The target is the divalent-cation tolerance protein CutA from Acidobacteriota.

Target sequence: MTDAIMVITTVGSEQQAITIAEELIQQELVACVNILPTMRSIYRFKGKVFDDEENMLILKTTRDLFTDVSAVISQLHTYEVPEIVAFSVEHCKDEFLDWIRQNVRKTGR

Starting minibinder sequence: GEEKKKAAKKLVDDVIKLLRKSKDKELVERHERHLKSALSLLMKDPEKRHPPTSEEAVIRNIKTIAKFAIRDLIRAEQ

Computed backbone of the complex, before any changes:
């Protein structure tokens, strides 16, 4: 188990994705943000089914930064209940893991 | 409410005026884009927003973007 995590969040437009991505990078809270092409989302919300276009972000960072990442996303997100989900990285090539660690903020814990 | 929307629009307008005084064209373009996009979302017919959208969250988003724009303006003057 590495200390790397991948975090996903889904937003209502590419512009919202760019806003979040640029701020997270500027604050050195993530090493990388992938903004996926516009996707079709079919989902249930408050008892109804919707069919919308959304954009997913994939963030690469370290687990000690999740609380700070989540706070920034929450402040910039426009959904009532934003999707903010982290996945632990079990295996990572050493050079890429080092790259992630070198390109994020160091916490004082 | 209509008062919160009016206040948010005034905030966006005021911050854009401050941004345009900066010589840093990339900074101005980036923050103007974010502010205008967020205001456009707030001014939409609620039925045309994505259903999970919260008006309170949109207003918070605008205030947060404005705060970051001012932070960056201050840094650029140092």
């Amino acid at each position: 188990m590495t200390d790397a995590i991948m975090v996903i969040t889904t937003v209502g437009s590419e512009q919202q994705a760019i806003t979040i991505a640029e701020e997270l990078i500027q604050q050195e809270l993530v090493a990388c943000v992938n903004i996926l092409p516009t996707m079709r989302s079919i989902y249930r919300f408050k008892g109804k089914v919707f069919d919308d276009e959304e954009n997913m972000l994939i963030l690469k960072t370290t687990r000690d930064l999740f609380t700070d990442v989540s706070a920034v996303i929450s402040q910039l997100h426009t959904y009532e209940v934003p999707e903010i989900v982290a996945f632990s990285v079990e295996h990572c090539k050493d050079e890429f893991l080092d790259w992630i660690r070198q390109n994020v903020r160091k916490t004082g814990r | 409410g209509e008062e919160k929307k009016k206040a948010a629009k005034k905030l966006v307008d005021d911050v854009i005026k401050l941004l345009r005084k900066s010589k840093d064209k990339e900074l101005v373009e980036r923050h103007e884009r974010h502010l205008k996009s967020a205001l456009s979302l707030l001014m939409k017919d609620p039925e045309k927003r994505h259903p999970p959208t919260s008006e309170e969250a949109v207003i918070r988003n605008i205030k947060t973007i404005a705060k970051f724009a001012i932070r960056d303006l201050i840094r650029a003057e140092q």

Every structure and effect described here is a computed prediction, and none has been measured.

The first variant combines L41I and N61R, and the modelled interaction is about as strong as in the starting design. Binder position 41, in helix 2, trades its contact with target T78 for one with Q16. In helix 3, the long arginine keeps the hydrogen bond N61 makes to the target's L76 backbone, leaves T78, and reaches Q16 and T19, hydrogen bonding to the latter. Gains and losses may cancel, and the starting design remains the running best.

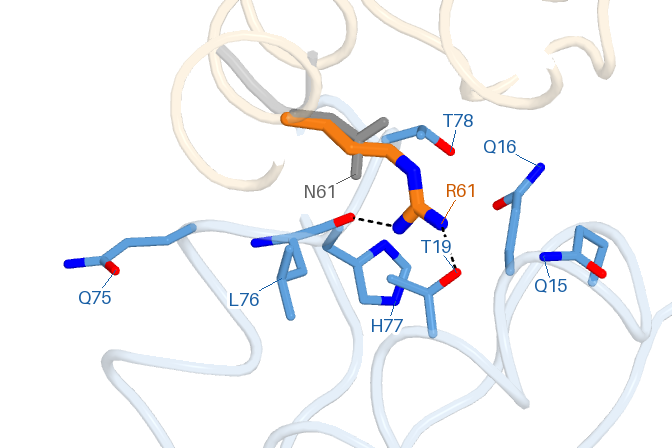
N61R is shown near target Q16, T19, L76 and T78, with the old side chain gray, the new one orange and target residues blue. Throughout, dashed lines are the polar contacts of just the one model drawn; the text goes by what most predictions agree on, which may be fewer bonds.

With R71L, in helix 3, the modelled interaction gets weaker. The arginine forms a salt bridge with target E23, whereas the uncharged leucine finds no lasting partner. Binder S37 also loses touch with target Q15. The missing charge pair is the likeliest cause, and R71 stays.

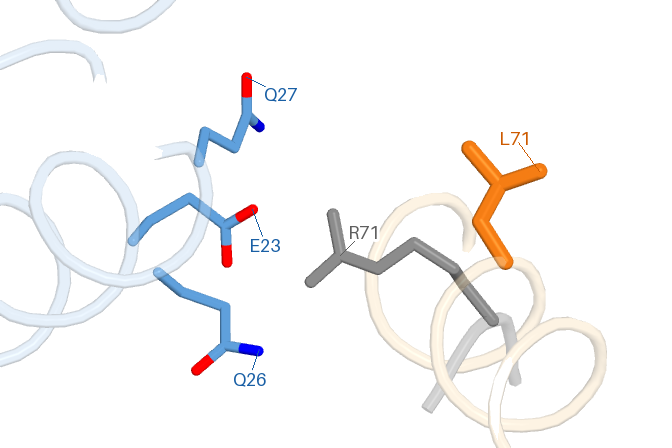
R71L is shown with target E23, Q26 and Q27.

R33K leaves the predicted strength essentially unchanged. This helix 2 arginine only grazes target Q15, I18 and E22. Lysine keeps the positive charge and settles against Q15, while binder H50 loses its contact with target Y79. The exchange appears to be an even one and is not kept.

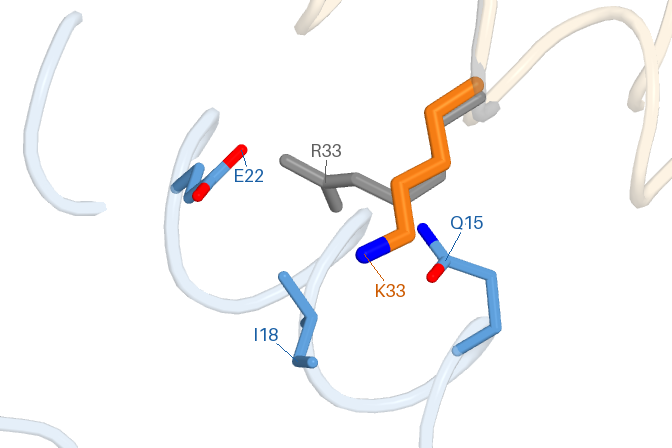
R33K is shown with target Q15, I18 and E22.

Pairing R33L with A57L also makes little difference to the modelled interaction. Leucine at 33 has no persistent contact with the target, and leucine at 57, in helix 3, rests on target T78 as alanine does. Elsewhere, binder S54 loses its packing against target E80, and binder N61 its hydrogen bond to the L76 backbone. The extra hydrophobic bulk finds no new partner, and neither replacement is carried forward.

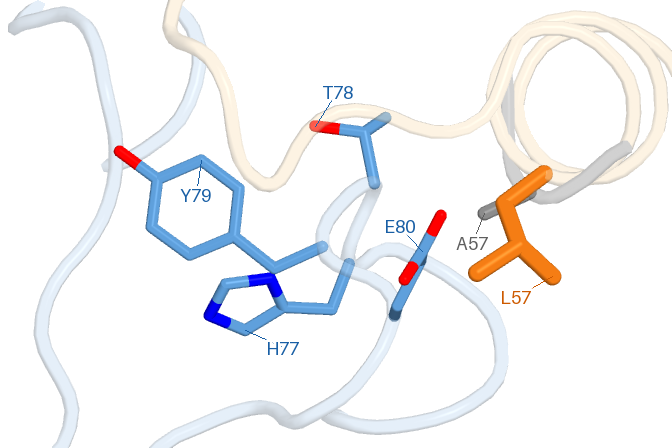
A57L is shown with target H77, T78, Y79 and E80.

The modelled interaction gets much weaker with T53L. The threonine, in the loop between helices 2 and 3, only brushes target T78 and Y79, yet the variant cannot be placed on the target with confidence. Such light contacts do not explain the loss. The flanking binder residues P52 and S54 make backbone hydrogen bonds to target E80 and T78, so T53 may help hold the loop in shape for them. It is retained.

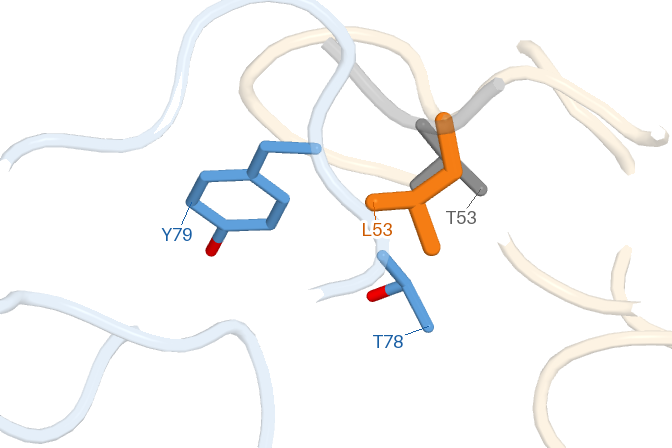
T53L is shown with target T78 and Y79.

F68N together with R71Y weakens the modelled interaction. In the running best, these helix 3 residues share target E23: F68 lies against it and L76, and R71 pairs with its charge. The replacements remove both a broad nonpolar surface and a positive charge. The variant has no reliable docked arrangement, so its new contacts are unknown, and the loss cannot be divided between the two. Both are dropped.

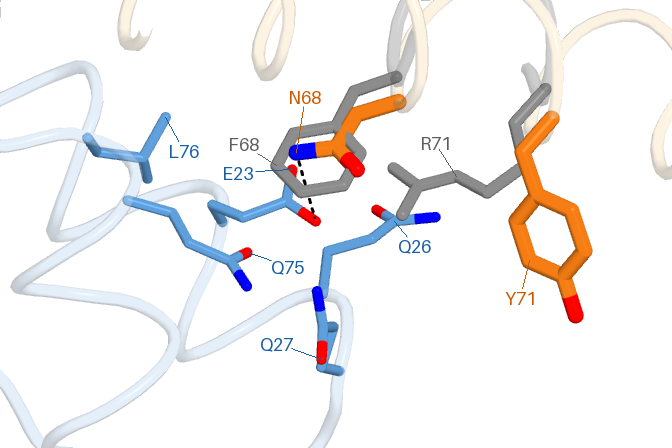
F68N and R71Y are shown with target E23, Q26, Q27, Q75 and L76.

With N61S, the modelled interaction gets much stronger. Serine preserves the asparagine's hydrogen bond to the target's L76 backbone and its packing on L76, but no longer touches T78. No added contact accounts for the gain. One possibility is that the short hydroxyl side chain makes this bond with a more comfortable fit than either asparagine or arginine, although arginine is seen only alongside L41I. This variant becomes the running best.

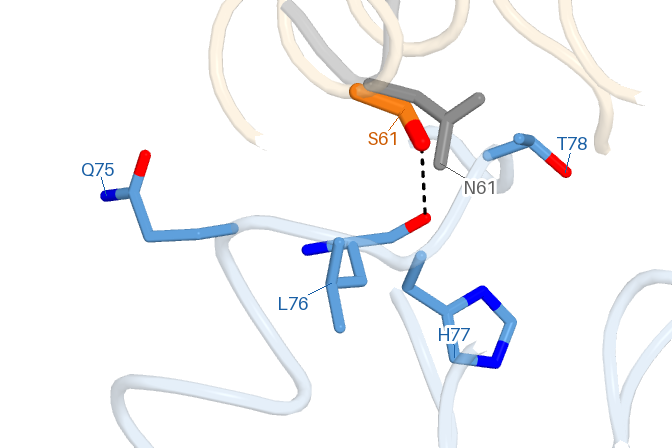
N61S is shown with target Q75, L76, H77 and T78.

The next variant adds H34Q and T64M, and the modelled interaction strengthens. In helix 2, glutamine keeps the histidine's packing on target T19 and hydrogen bond to E22, though it no longer packs against E22. In helix 3, methionine stays against target Q75 but gives up the threonine's hydrogen bond to that residue's backbone and its contact with L76. Binder D72 also loses a hydrogen bond to target Q26.

These losses do not explain an improvement. The flexible side chains may fit better, or may stabilize the binder's helices, since both favor helix more than the residues they replace. Neither can be credited alone, and both join S61 in the running best.

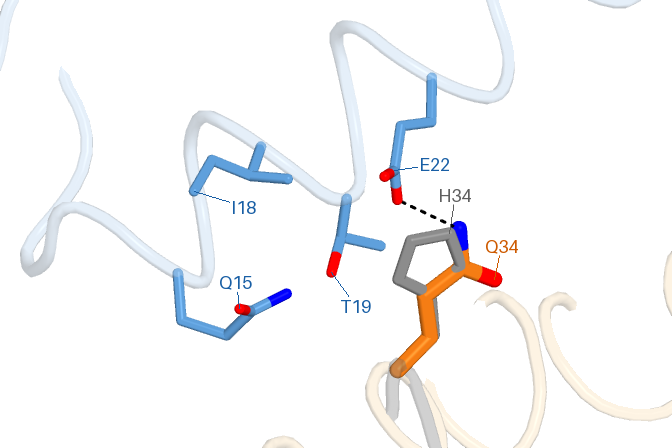
H34Q is shown with target Q15, I18, T19 and E22.

P52R, in the binder's loop, makes the modelled interaction stronger. Like proline, arginine lies against the target's aromatic Y43, F45 and Y79 and keeps the main-chain hydrogen bond with E80. It also reaches target E54 to form a salt bridge. Nearby, binder H50 exchanges hydrogen bonds to the backbone of target G12 and E53 for bonds to target Y43 and D52. Arginine probably suits this site because its long stem can cover the rings while its charged tip meets the acid. R52 is carried forward.

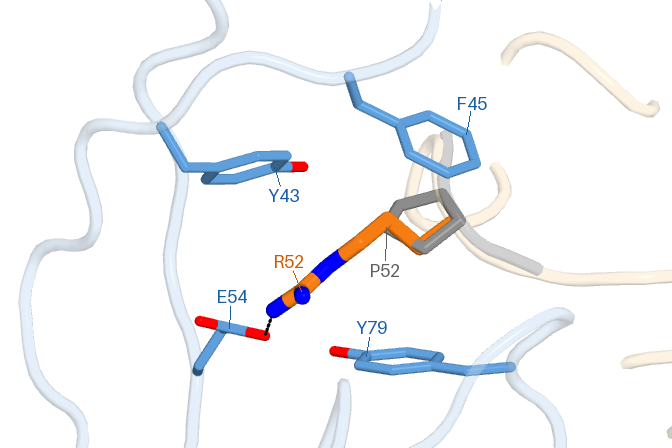
P52R is shown with target Y43, F45, E54 and Y79.

V58M has no appreciable effect on the predicted strength. Valine and methionine both rest on target T78 from helix 3, and the longer chain reaches nothing further. Binder H50 picks up a hydrogen bond to target E54 without evident benefit, and the running best keeps V58.

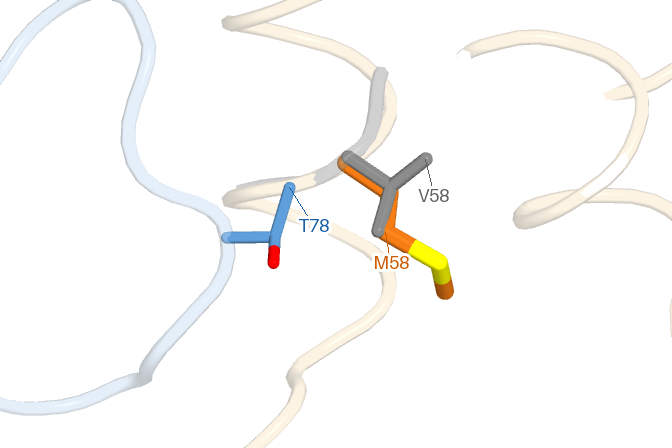
V58M is shown with target T78.

R33K, now made on the running best with S61, Q34, M64 and R52, again leaves the modelled interaction about level. Here R33 packs on target Q15 and forms a salt bridge with E22, while lysine keeps only the Q15 contact. That bridge therefore seems to contribute little, perhaps because binder R30 and Q34 already engage E22. The replacement is not adopted.

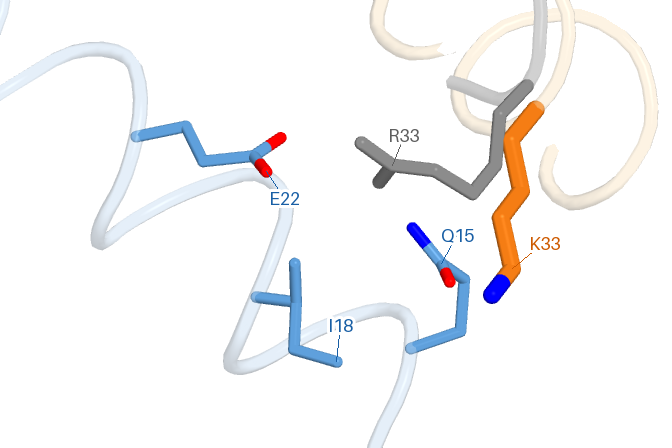
R33K is shown beside target Q15, I18 and E22.

Combining I65Y and R71Y makes the modelled interaction much weaker. At 65, in helix 3, tyrosine keeps the isoleucine's packing on target T19, adds a hydrogen bond to it and extends to L76. At 71, tyrosine gives up the salt bridge with target E23 and makes no stable contact. Binder S61 loses its hydrogen bond to the target's L76 backbone, while binder R30 gains one to target Q26. The new bonds apparently cannot make up for those lost, and the variant is set aside.

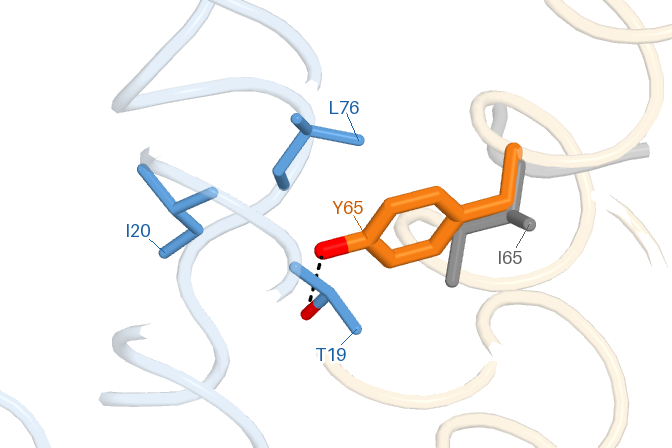
I65Y is shown with target T19, I20 and L76.

With I65Y alone, the modelled interaction gets weaker, though less so than with the pair. Tyrosine again hydrogen bonds to target T19 and packs on T19 and L76, and binder S61 again loses its bond to the L76 backbone. The bulky ring may push this part of helix 3 out of position. The comparison also suggests that R71Y adds a cost of its own, consistent with R71L. I65 stays.

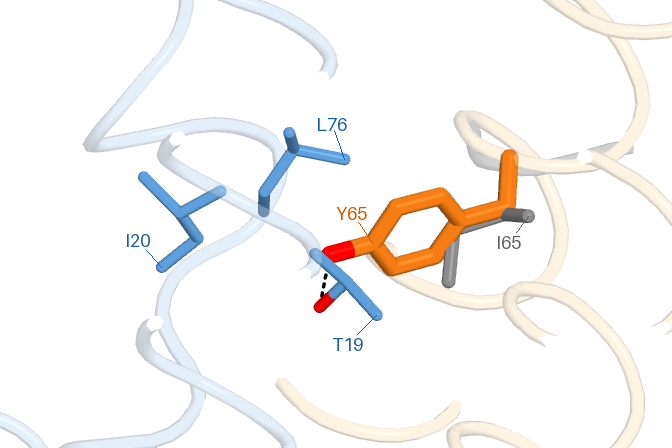
I65Y is shown on its own with target T19, I20 and L76.

The predicted strength holds steady with V58L. Leucine takes over the valine's contact with target T78, while binder L41 loses its own contact with that residue. As with methionine, a larger nonpolar side chain seems to be accommodated here without adding anything, so the running best is unchanged.

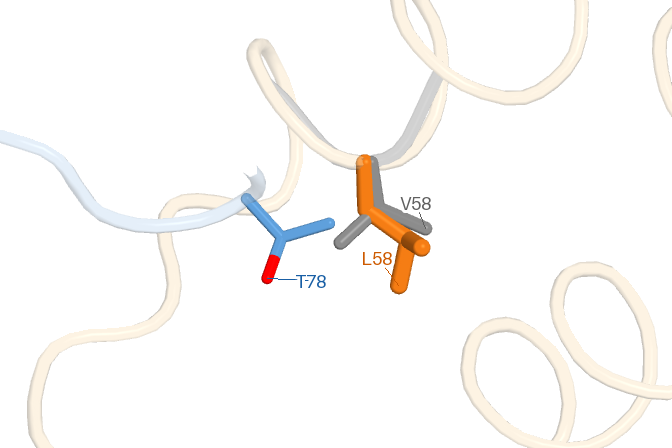
V58L is shown with target T78.

S37A and S40A, both in helix 2, leave the modelled interaction much as it is. Alanine at 37 touches target Q15 just as serine does, and position 40 has no consistent target contact with either side chain. Neither hydroxyl forms a hydrogen bond across the interface, which may be why both can go. The pair is not carried forward.

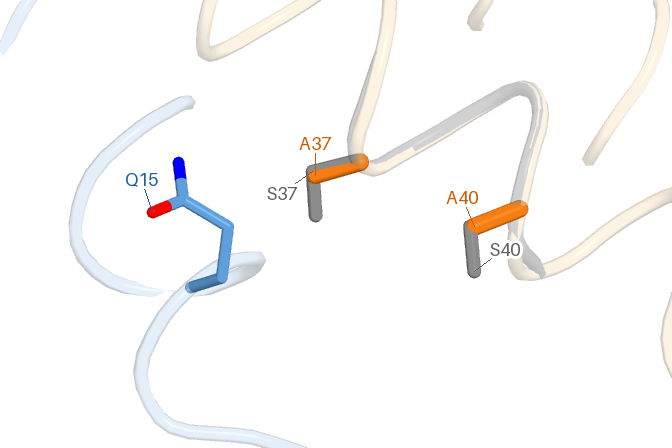
S37A and S40A are shown with target Q15.

R52F weakens the modelled interaction. Phenylalanine keeps the packing on target Y43, F45 and Y79 and the main-chain bond with E80, and binder P51 gains a contact with Y43, but the salt bridge to target E54 disappears. A ring might look like the natural partner for an aromatic patch, yet both phenylalanine and proline fall short of arginine, which points to the charge pair as the difference. R52 remains.

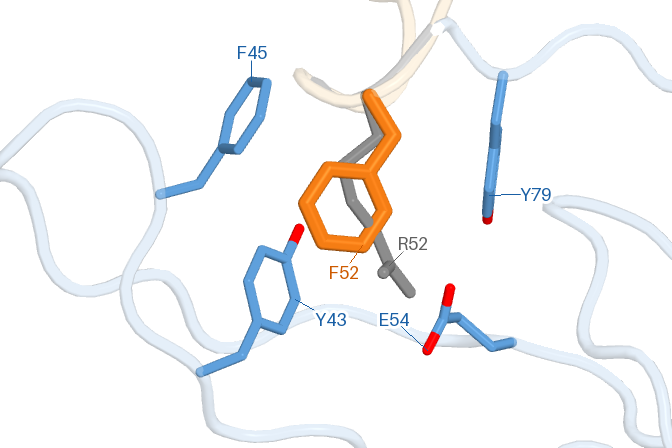
R52F is shown with target Y43, F45, E54 and Y79.

H50K produces no clear change in the modelled interaction. This loop histidine packs on target G12, Y43, D52, E54 and Y79 and hydrogen bonds to Y43, D52 and Y79. Lysine keeps the packing on D52 and bonds instead to the backbone of G12 and E53. Its positive charge, in an acidic part of the target, may compensate for the contacts it gives up. The running best keeps H50.

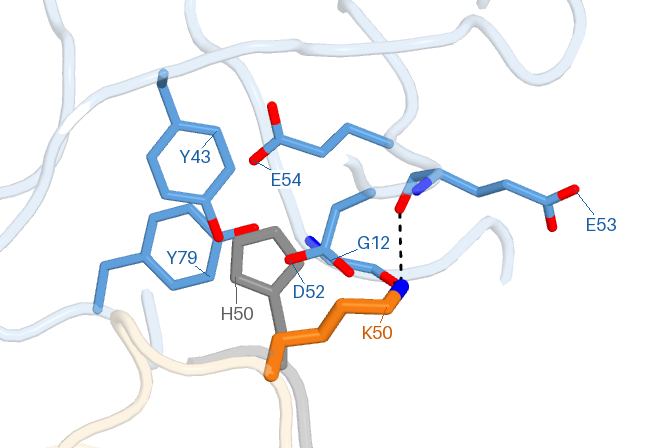
H50K is shown with target G12, Y43, D52, E53, E54 and Y79.

With R30K, the modelled interaction is neither noticeably stronger nor weaker. Both side chains lie against target E22 from helix 2 without forming a salt bridge. Either long, basic residue appears able to supply that contact, and R30 is left in place.

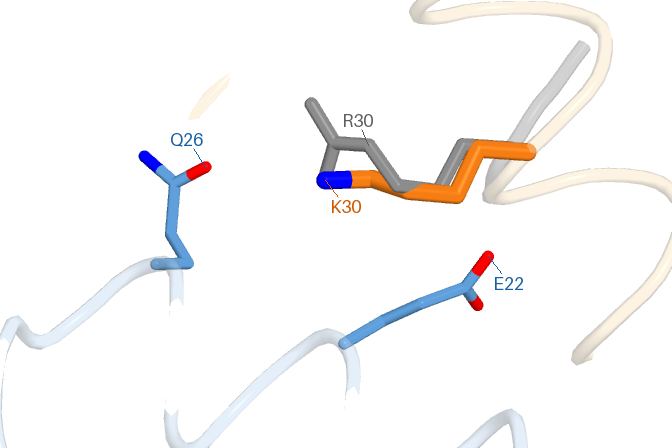
R30K is shown with target E22 and Q26.

When R30H is combined with R52I, the modelled interaction gets much weaker. Histidine at 30 still packs on target E22. Isoleucine at 52 retains the aromatic contacts and the main-chain bond with E80 but cannot pair with target E54. Binder H50 loses its hydrogen bond to target D52, and binder D72 regains one to target Q26. The missing salt bridge fits the R52F result, although R30H may share responsibility for the larger drop. Neither replacement is kept.

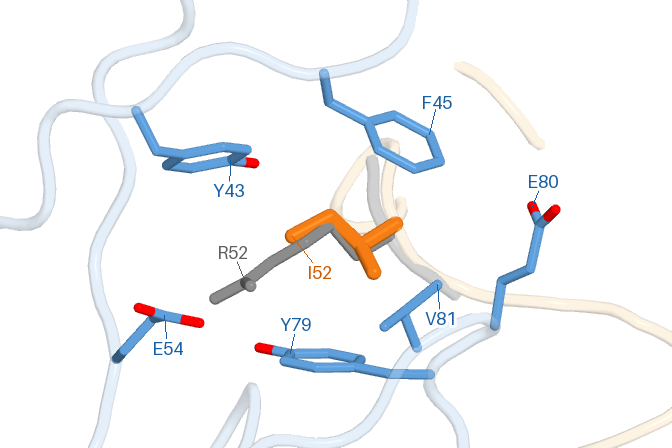
R52I is shown with target Y43, F45, E54, Y79 and E80.

The overall best design carries H34Q, P52R, N61S and T64M. Its modelled interaction is much stronger than that of the starting design, and its interface is predicted with confidence.

Final sequence: GEEKKKAAKKLVDDVIKLLRKSKDKELVERHERQLKSALSLLMKDPEKRHPRTSEEAVIRSIKMIAKFAIRDLIRAEQ

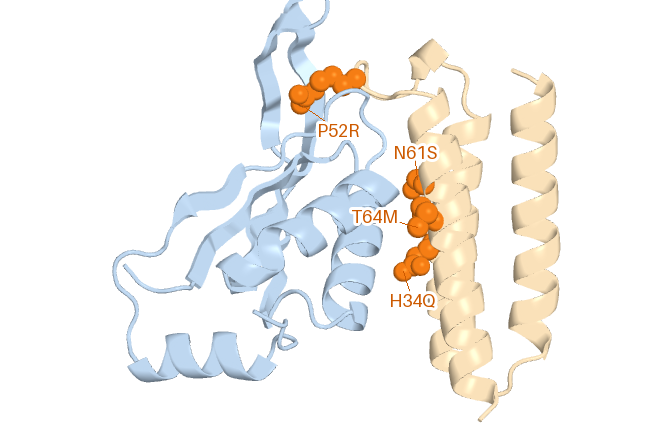
The final complex is shown with the target pale blue, the binder pale orange and the side chains that differ from the start as orange spheres.

Against this target, the predictions favor a binder loop that makes backbone hydrogen bonds to target T78 and E80 and places arginine at 52, across target Y43, F45 and Y79 and within reach of E54. Threonine is preferred to leucine at binder position 53, despite its light contact. In helix 3, they favor a small hydrogen-bonding serine at 61 facing the target's L76 backbone, isoleucine at 65 against target T19, and arginine at 71 paired with target E23. Glutamine at 34 and methionine at 64 are favored as a pair. F68 covers target E23 and L76, though its individual contribution is untested.

Other binder positions are more forgiving: 30, 33 and 50 accept lysine, 37 and 40 accept alanine, and 58 accepts larger aliphatic side chains, all without predicted gain. The replacements to avoid are those that remove the positive charge at 52 or 71, put leucine at 53, or bring a bulky ring to 65. Added contacts are a poor guide on their own, since the largest predicted gain comes from a smaller side chain that keeps its hydrogen bond while touching less of the target.